# Binding the helix-and-loop surface of an extradiol dioxygenase

The surface in question lies on an extradiol dioxygenase from a Chloroflexota bacterium. It takes in the end of a helix, the long loop that follows, and a neighboring turn between two strands. A 65-residue minibinder covers it.

Target sequence: MSGLISGAHVMIFSRDPEADRTFFKDVLGLDSVDSGAGWLIFALPPTEVGIHPTDEAEHHQLYLLCEDIETTARELAGKGVLLKRPFDEARWGRVTEITLPGGGRIGLYQAKHPLAHRRTESSAAQR

Starting binder: GILAAYIHEEGDIEVIEVVYDKKDATPEEVANILRKNGQSMELKNIIKPELIRTKDGVIVKFYKN

Predicted complex (target, then binder):
Amino acid sequence: MSGLISGAHVMIFSRDPEADRTFFKDVLGLDSVDSGAGWLIFALPPTEVGIHPTDEAEHHQLYLLCEDIETTARELAGKGVLLKRPFDEARWGRVTEITLPGGGRIGLYQAKHPLAHRRTESSAAQR
Amino acid sequence: GILAAYIHEEGDIEVIEVVYDKKDATPEEVANILRKNGQSMELKNIIKPELIRTKDGVIVKFYKN
């Protein structure tokens, strides 16, 4: 069947979970299942994990990916969503943060690196 | 409508900046639009906003305390 791991589940701890769920549903347009009494669990697009060195306490971050950060930023701004500016211009991507209605922030970037799920598709297409 | 909306820093102060395409818009009108779109928590602790009139609208800056 599948390997040792069959998927990932990301938790966002929110001061206003209902507003954040509405954001994921209506602003990000993600499909969901109801785990009971309106606790929606959202399907994320294909994901990847990067491992980065740090001299500080171990932590995790969530970044959403987009194809064109300028287009995505413009559409989100029209819906009143705040993004951090200027964008961070790094070798691996153009990076910002989305401000969630619950007051938290999550990452958003346009990748300048090969995506792990597309590398697999490209290899399959070759042979 | 809102043409741009973002958070940035001027020195150590976070600033919410909104470009809005209505020439006679007020900072309160723009703040209310942001609140209606789920940004009420970001608008807590706002000190005096700055309004800049442009050819086609306004730029409103909300300085966070």

The binder's first strand runs along the target's loop, with Ile7 making backbone hydrogen bonds to target Leu83 and Arg85. Its two helices face the target from Lys79 to Leu82 and near the turn at Gly102.

Every structure and verdict here is computed, and none comes from a measurement. Each variant is compared with the parent sequence, meaning the best design up to that point.

## The edges of the patch

If M41Q is made, the binder is predicted to bind about equally well. Met41, in the binder's second helix, rests against target Gly102, whereas glutamine only grazes the turn from Pro101 to Gly103. The methionine contact seems to add little, and the parent sequence stays.

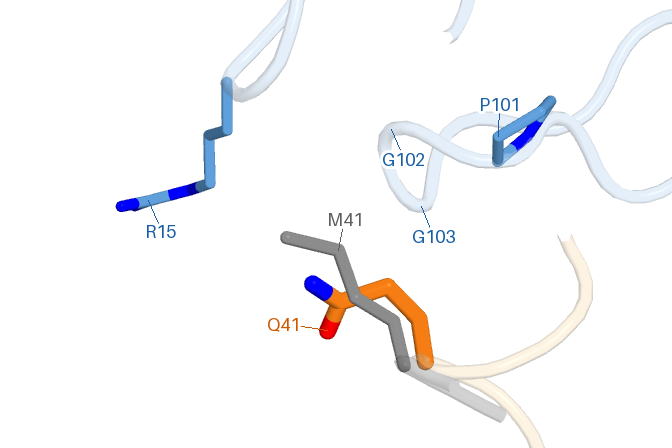
M41Q beside target Pro101, Gly102 and Gly103, with the old side chain gray, the new one orange and target residues blue. The close-ups each come from a single predicted structure, whose polar contacts are dashed; the text follows the consensus of the predictions, so the two can differ.

Judged against the parent sequence, E14Y confers diminished predicted binding. Glu14, on the binder's second strand, forms a salt bridge with target Arg105. Tyrosine cannot supply that negative charge, a plausible cause, although the variant's placement is too uncertain to confirm it.

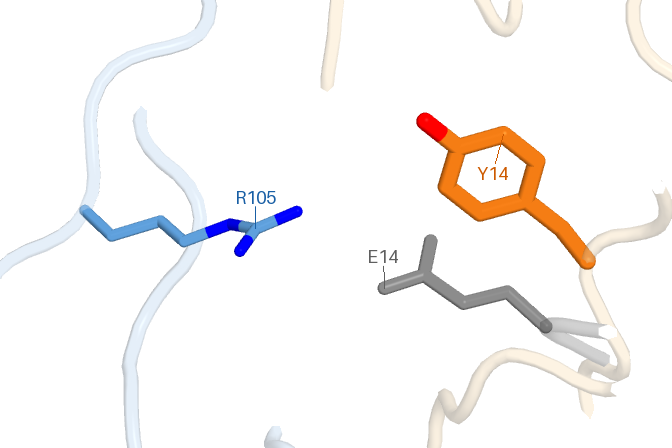
E14Y with target Arg105.

For A5F+G38N+Q39P, the predicted effect on binding is unfavorable. In the parent sequence, Ala5 sits against target Ala77, Gly38 brushes Pro101 and Gln39 lies on Leu82. The variant has no reliable docking. Phenylalanine could crowd the contact or proline could disturb the second helix, but the mutations cannot be separated.

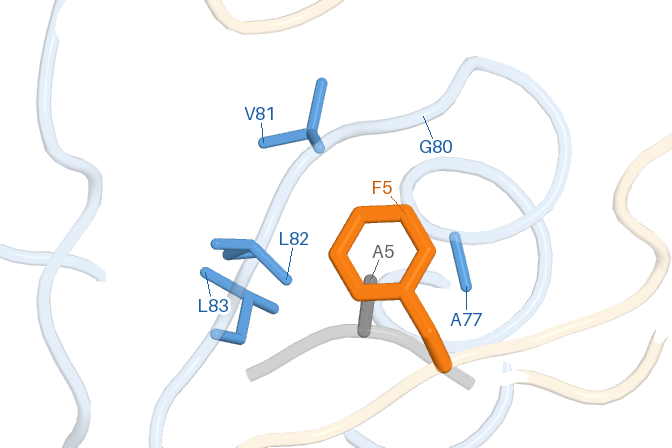
A5F near target Ala77 and the Gly80 to Leu83 stretch.

## The helices facing Gly80 and Leu82

With N37H, the binder is expected to bind better. Asn37, in the first helix, already touches target Lys79 and Gly80. Histidine keeps those contacts and adds a hydrogen bond to the Lys79 backbone, while binder Gln39 gains one to the Gly80 backbone. Helix ends often expose carbonyl oxygens, so a well-placed donor probably suits this spot. This variant becomes the parent sequence.

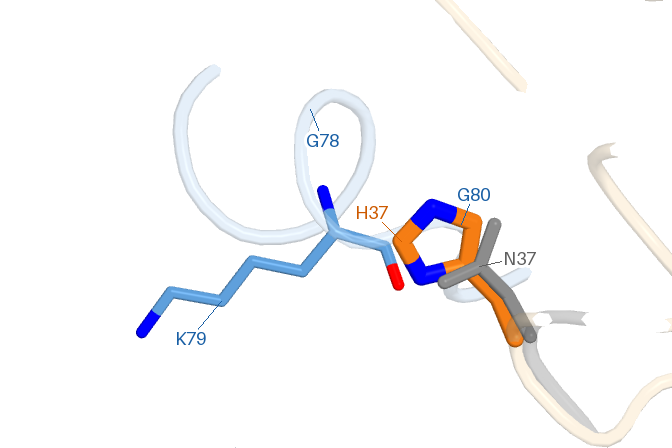
N37H beside target Gly78, Lys79 and Gly80.

E42L gives weaker modelled binding than the parent sequence. Glu42, in the second helix, contacts target Leu82 and Thr99 and pairs with Arg105. Leucine keeps the packing and loses the salt bridge. Retaining bulk without the charge may be a poor trade, even though binder Ala5 gains a backbone hydrogen bond to target Leu83.

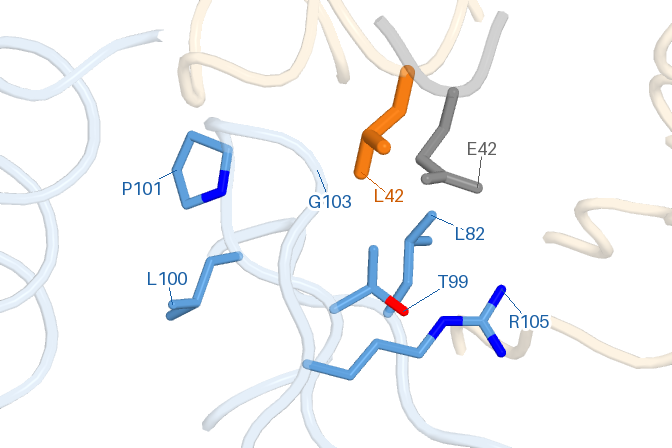
E42L among target Leu82, Thr99 and Arg105.

The prediction for Q39Y is unfavorable. Binder Gln39 both leans on target Leu82 and hydrogen-bonds to the Gly80 backbone. A rigid aromatic ring is unlikely to reproduce that pair of roles, though the variant yields no trustworthy arrangement to inspect.

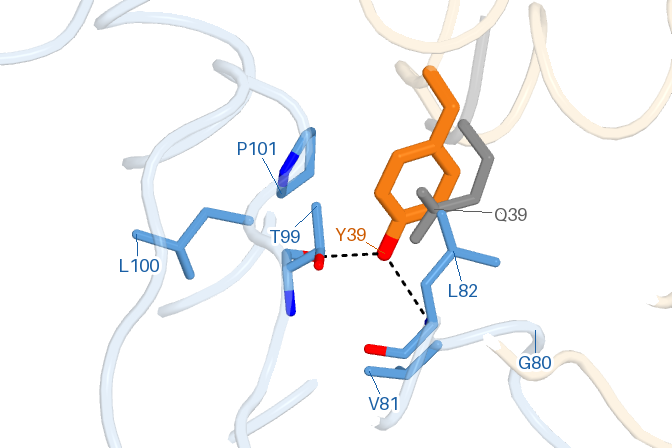
Q39Y near target Gly80, Val81 and Leu82.

## The first strand and its surroundings

If A4D+Y6F+M41N is introduced, predicted binding improves. Ala4, on the first strand, only skims target Ala77, but aspartate reaches Arg74 and forms a salt bridge with Arg85. Phe6 lies against Arg85 as tyrosine does, and Asn41 has no lasting target contact.

Elsewhere, binder Ile2 picks up target Gly78, while Glu14 loses its bridge to Arg105 and Glu42 leaves Thr99. An acid near arginines is an appealing explanation for the gain, but this variant cannot assign credit. All three mutations carry forward.

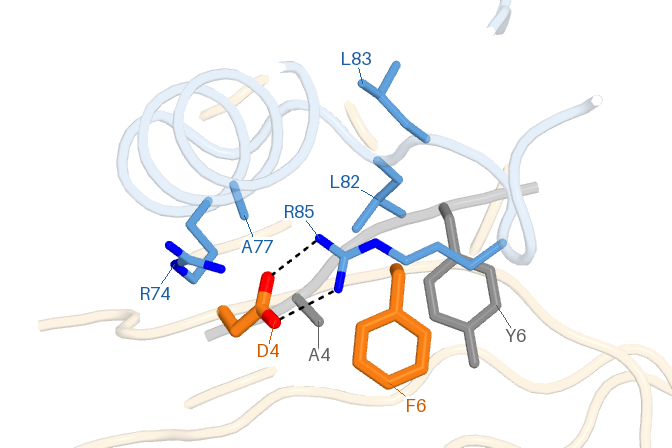
A4D and Y6F with target Arg74, Ala77 and Arg85.

Relative to the new parent sequence, I7Q lowers predicted binding. Binder Ile7 nestles against target Leu82 and Lys84. Glutamine preserves the backbone hydrogen bonds and the Leu82 contact but loses Lys84. A branched, hydrophobic side chain probably fits this strand position better than a flexible polar one.

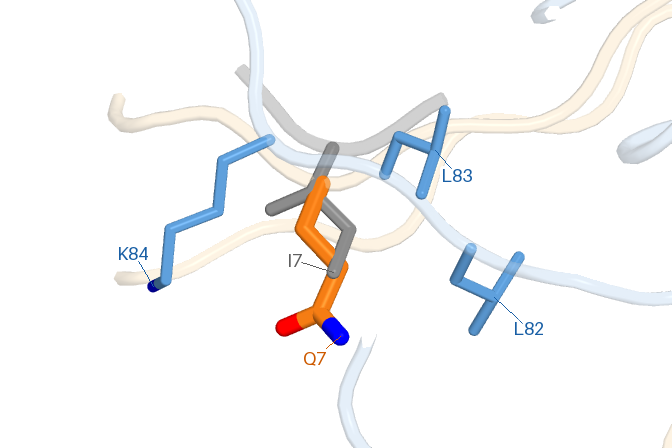
I7Q against target Leu82, Leu83 and Lys84.

For F6K+I7G+E42Y, the computed call is strongly unfavorable, and no dependable complex emerges. Lysine would put a positive charge by target Arg85, glycine strips away Ile7's packing, and tyrosine adds bulk beside target Leu82. Any of these could contribute.

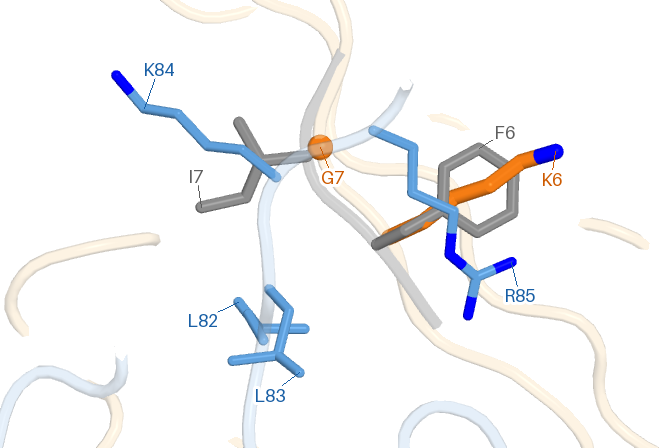
F6K and I7G laid onto the earlier design's pose, with target Leu82 through Arg85.

With I2V+F6Y+Q39D, the binder is predicted to bind far worse. Valine, in the N-terminal loop, loosens the contact with target Ala77 and Gly78, while Tyr6 still meets Arg85. Asp39 loses both the Leu82 contact and the Gly80 hydrogen bond. Aspartate is shorter than glutamine and cannot donate to a carbonyl, making it a likely suspect, though not an isolated one.

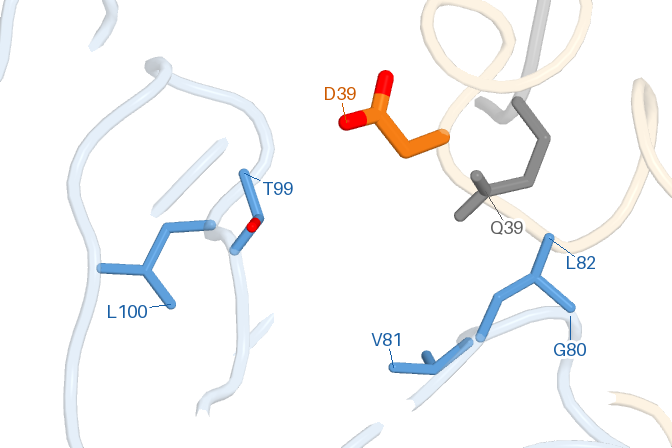
Q39D near target Gly80 and Leu82.

Against the parent sequence, D4L confers greatly diminished predicted binding. Leucine gives up the salt bridge to target Arg85 and only brushes Arg74 and Ala77. Binder Gln39 also loses its hydrogen bond. New contacts from Asn41 and Glu42, including a bridge to target Arg105, do not compensate. This single mutation suggests that the charge at position 4 matters.

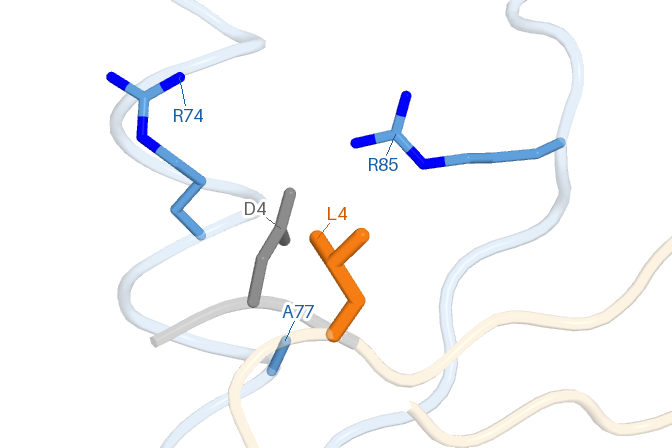
D4L with target Arg74, Ala77 and Arg85.

D4T is called unfavorable for modelled binding. Threonine is polar but neutral, and it loses both target arginines, keeping just a faint touch on Ala77. Binder Phe6 gains contacts with target Leu83 and Phe87, and His8 with Arg85, yet polarity and extra packing apparently cannot replace the carboxylate.

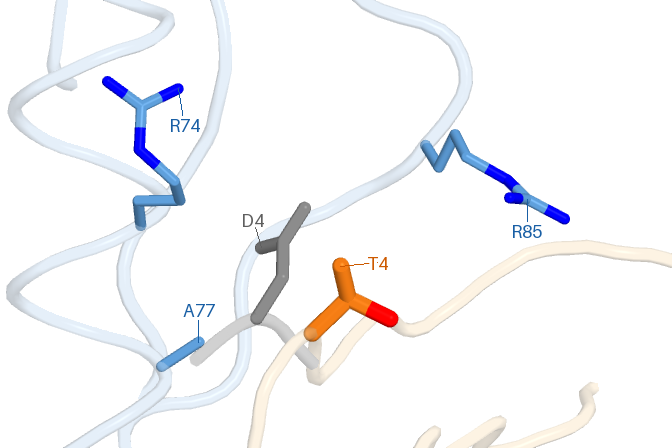
D4T with target Arg74, Ala77 and Arg85.

If D4A+F6Y+H37N is made, binding is expected to be far worse. These reversions remove the salt bridge to target Arg85 and the hydrogen bonds to Lys79 and Gly80. Binder Gln39 bonds to the target's Thr99 backbone instead, and Asn41 to that of Pro101. The result agrees with the single mutations at positions 4 and 37, but leaves the role of position 6 open.

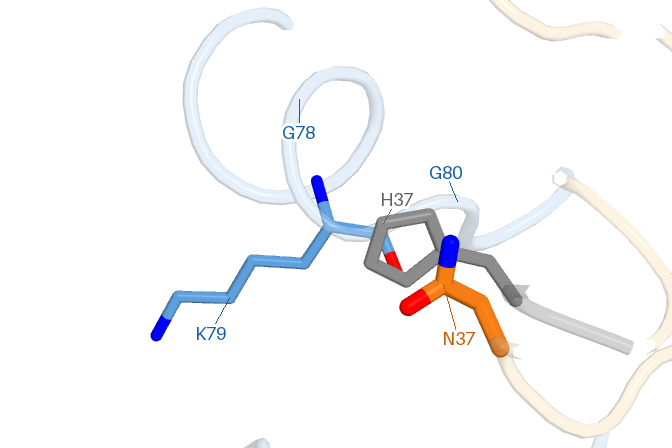
H37N beside target Gly78, Lys79 and Gly80.

## The helices and the N-terminal loop

Compared with the parent sequence, E42A confers greatly improved predicted binding. Glu42's only firm contact here is target Leu82, and alanine barely reaches Leu82 or Thr99. The gains appear elsewhere: binder Glu14 recovers its bridge to Arg105, and Asn41 hydrogen-bonds to the Pro101 backbone. Asp4 leaves target Arg74 but holds Arg85.

A small side chain may let the neighbors settle into place, which leucine, tried in an earlier background, would not allow. E42A joins the parent sequence.

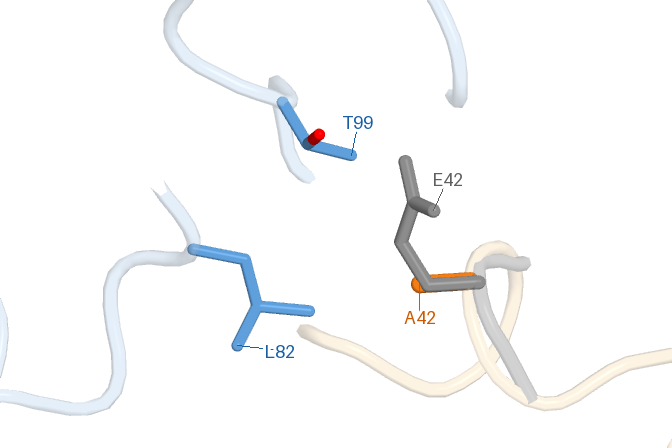
E42A with target Leu82 and Thr99, the old binder laid onto the new pose.

For D4E+F6L+L34A, the predicted effect is strongly unfavorable. Glutamate keeps the charge but lengthens the partner of target Arg85, leucine removes the ring lying against that arginine, and alanine trims a first-helix residue near target Gly80 and Leu82. With the docking unresolved, no one mutation can be blamed.

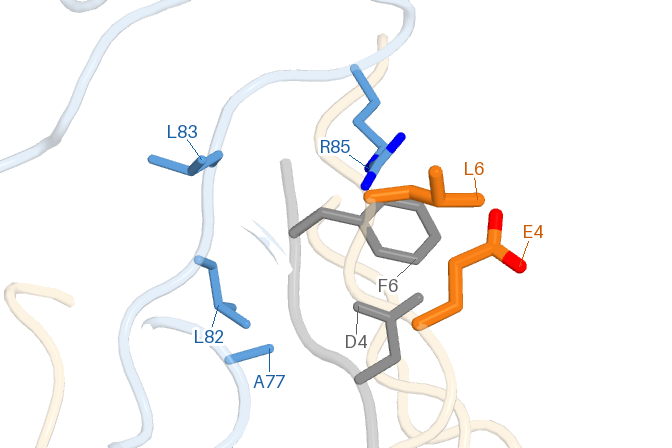
D4E and F6L near target Ala77, Leu83 and Arg85.

With L34T alone, the binder is predicted to bind far worse, and it cannot be placed with confidence. Leu34 only grazes target Gly80 and Leu82, so its contacts do not explain the size of the loss. It may support the binder's own fold, where a smaller, beta-branched residue would suit a helix poorly.

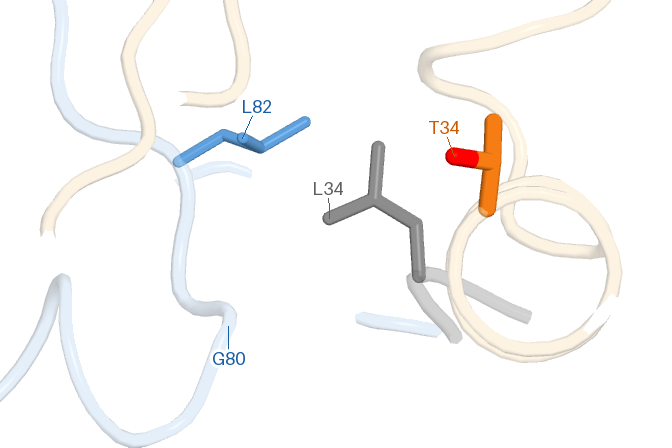
L34T laid onto the earlier design's pose, with target Gly80 and Leu82.

I2L confers essentially no change in predicted binding. Either side chain makes only glancing contact with target Ala77, Gly78 and Gly80, so this loop position seems indifferent to the difference in branching. The parent sequence keeps isoleucine.

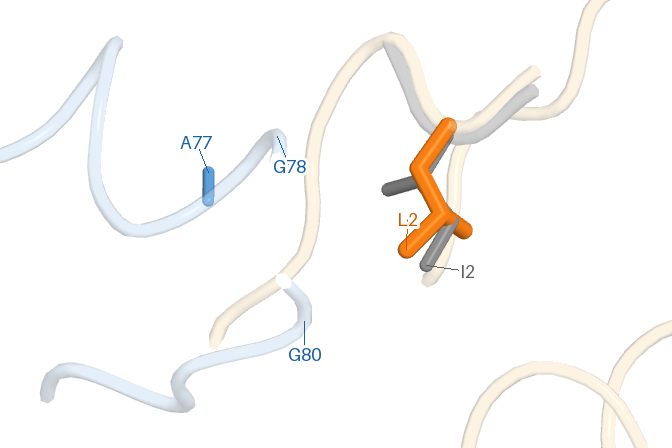
I2L beside target Ala77, Gly78 and Gly80.

## The interface as a whole

The best design carries A4D+Y6F+N37H+M41N+E42A. It is predicted to bind far better than the starting binder, with a confidently modelled interface.

Final binder: GILDAFIHEEGDIEVIEVVYDKKDATPEEVANILRKHGQSNALKNIIKPELIRTKDGVIVKFYKN

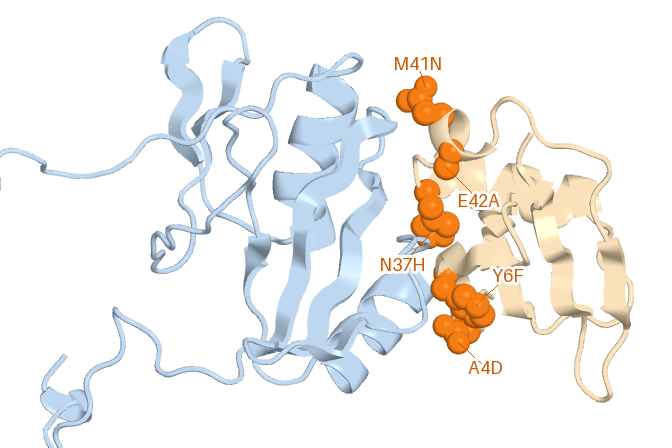
The final complex, with the target pale blue, the binder pale orange and side chains that differ from the start as orange spheres.

The predictions favor a binder strand paired with the target backbone at Leu83 and Arg85. On that strand, they favor aspartate at position 4 for target Arg85 and hydrophobic isoleucine at 7 for Leu82, which binder Ile16 also covers. Phe6 lies along Arg85, although its advantage over tyrosine is never isolated.

Around the strand, the models prefer hydrogen-bonding side chains that reach the target backbone: His37 for Lys79 and Gln39 for Gly80. Asn41 plays a similar part at Pro101, with less direct evidence of benefit. They also favor glutamate at 14 facing target Arg105, a small residue at 42, and leucine at 34 despite its light contact.

The choices to avoid, by these predictions, are a neutral residue at binder position 4, glutamine at 7, tyrosine at 14 or 39, threonine at 34 and leucine at 42.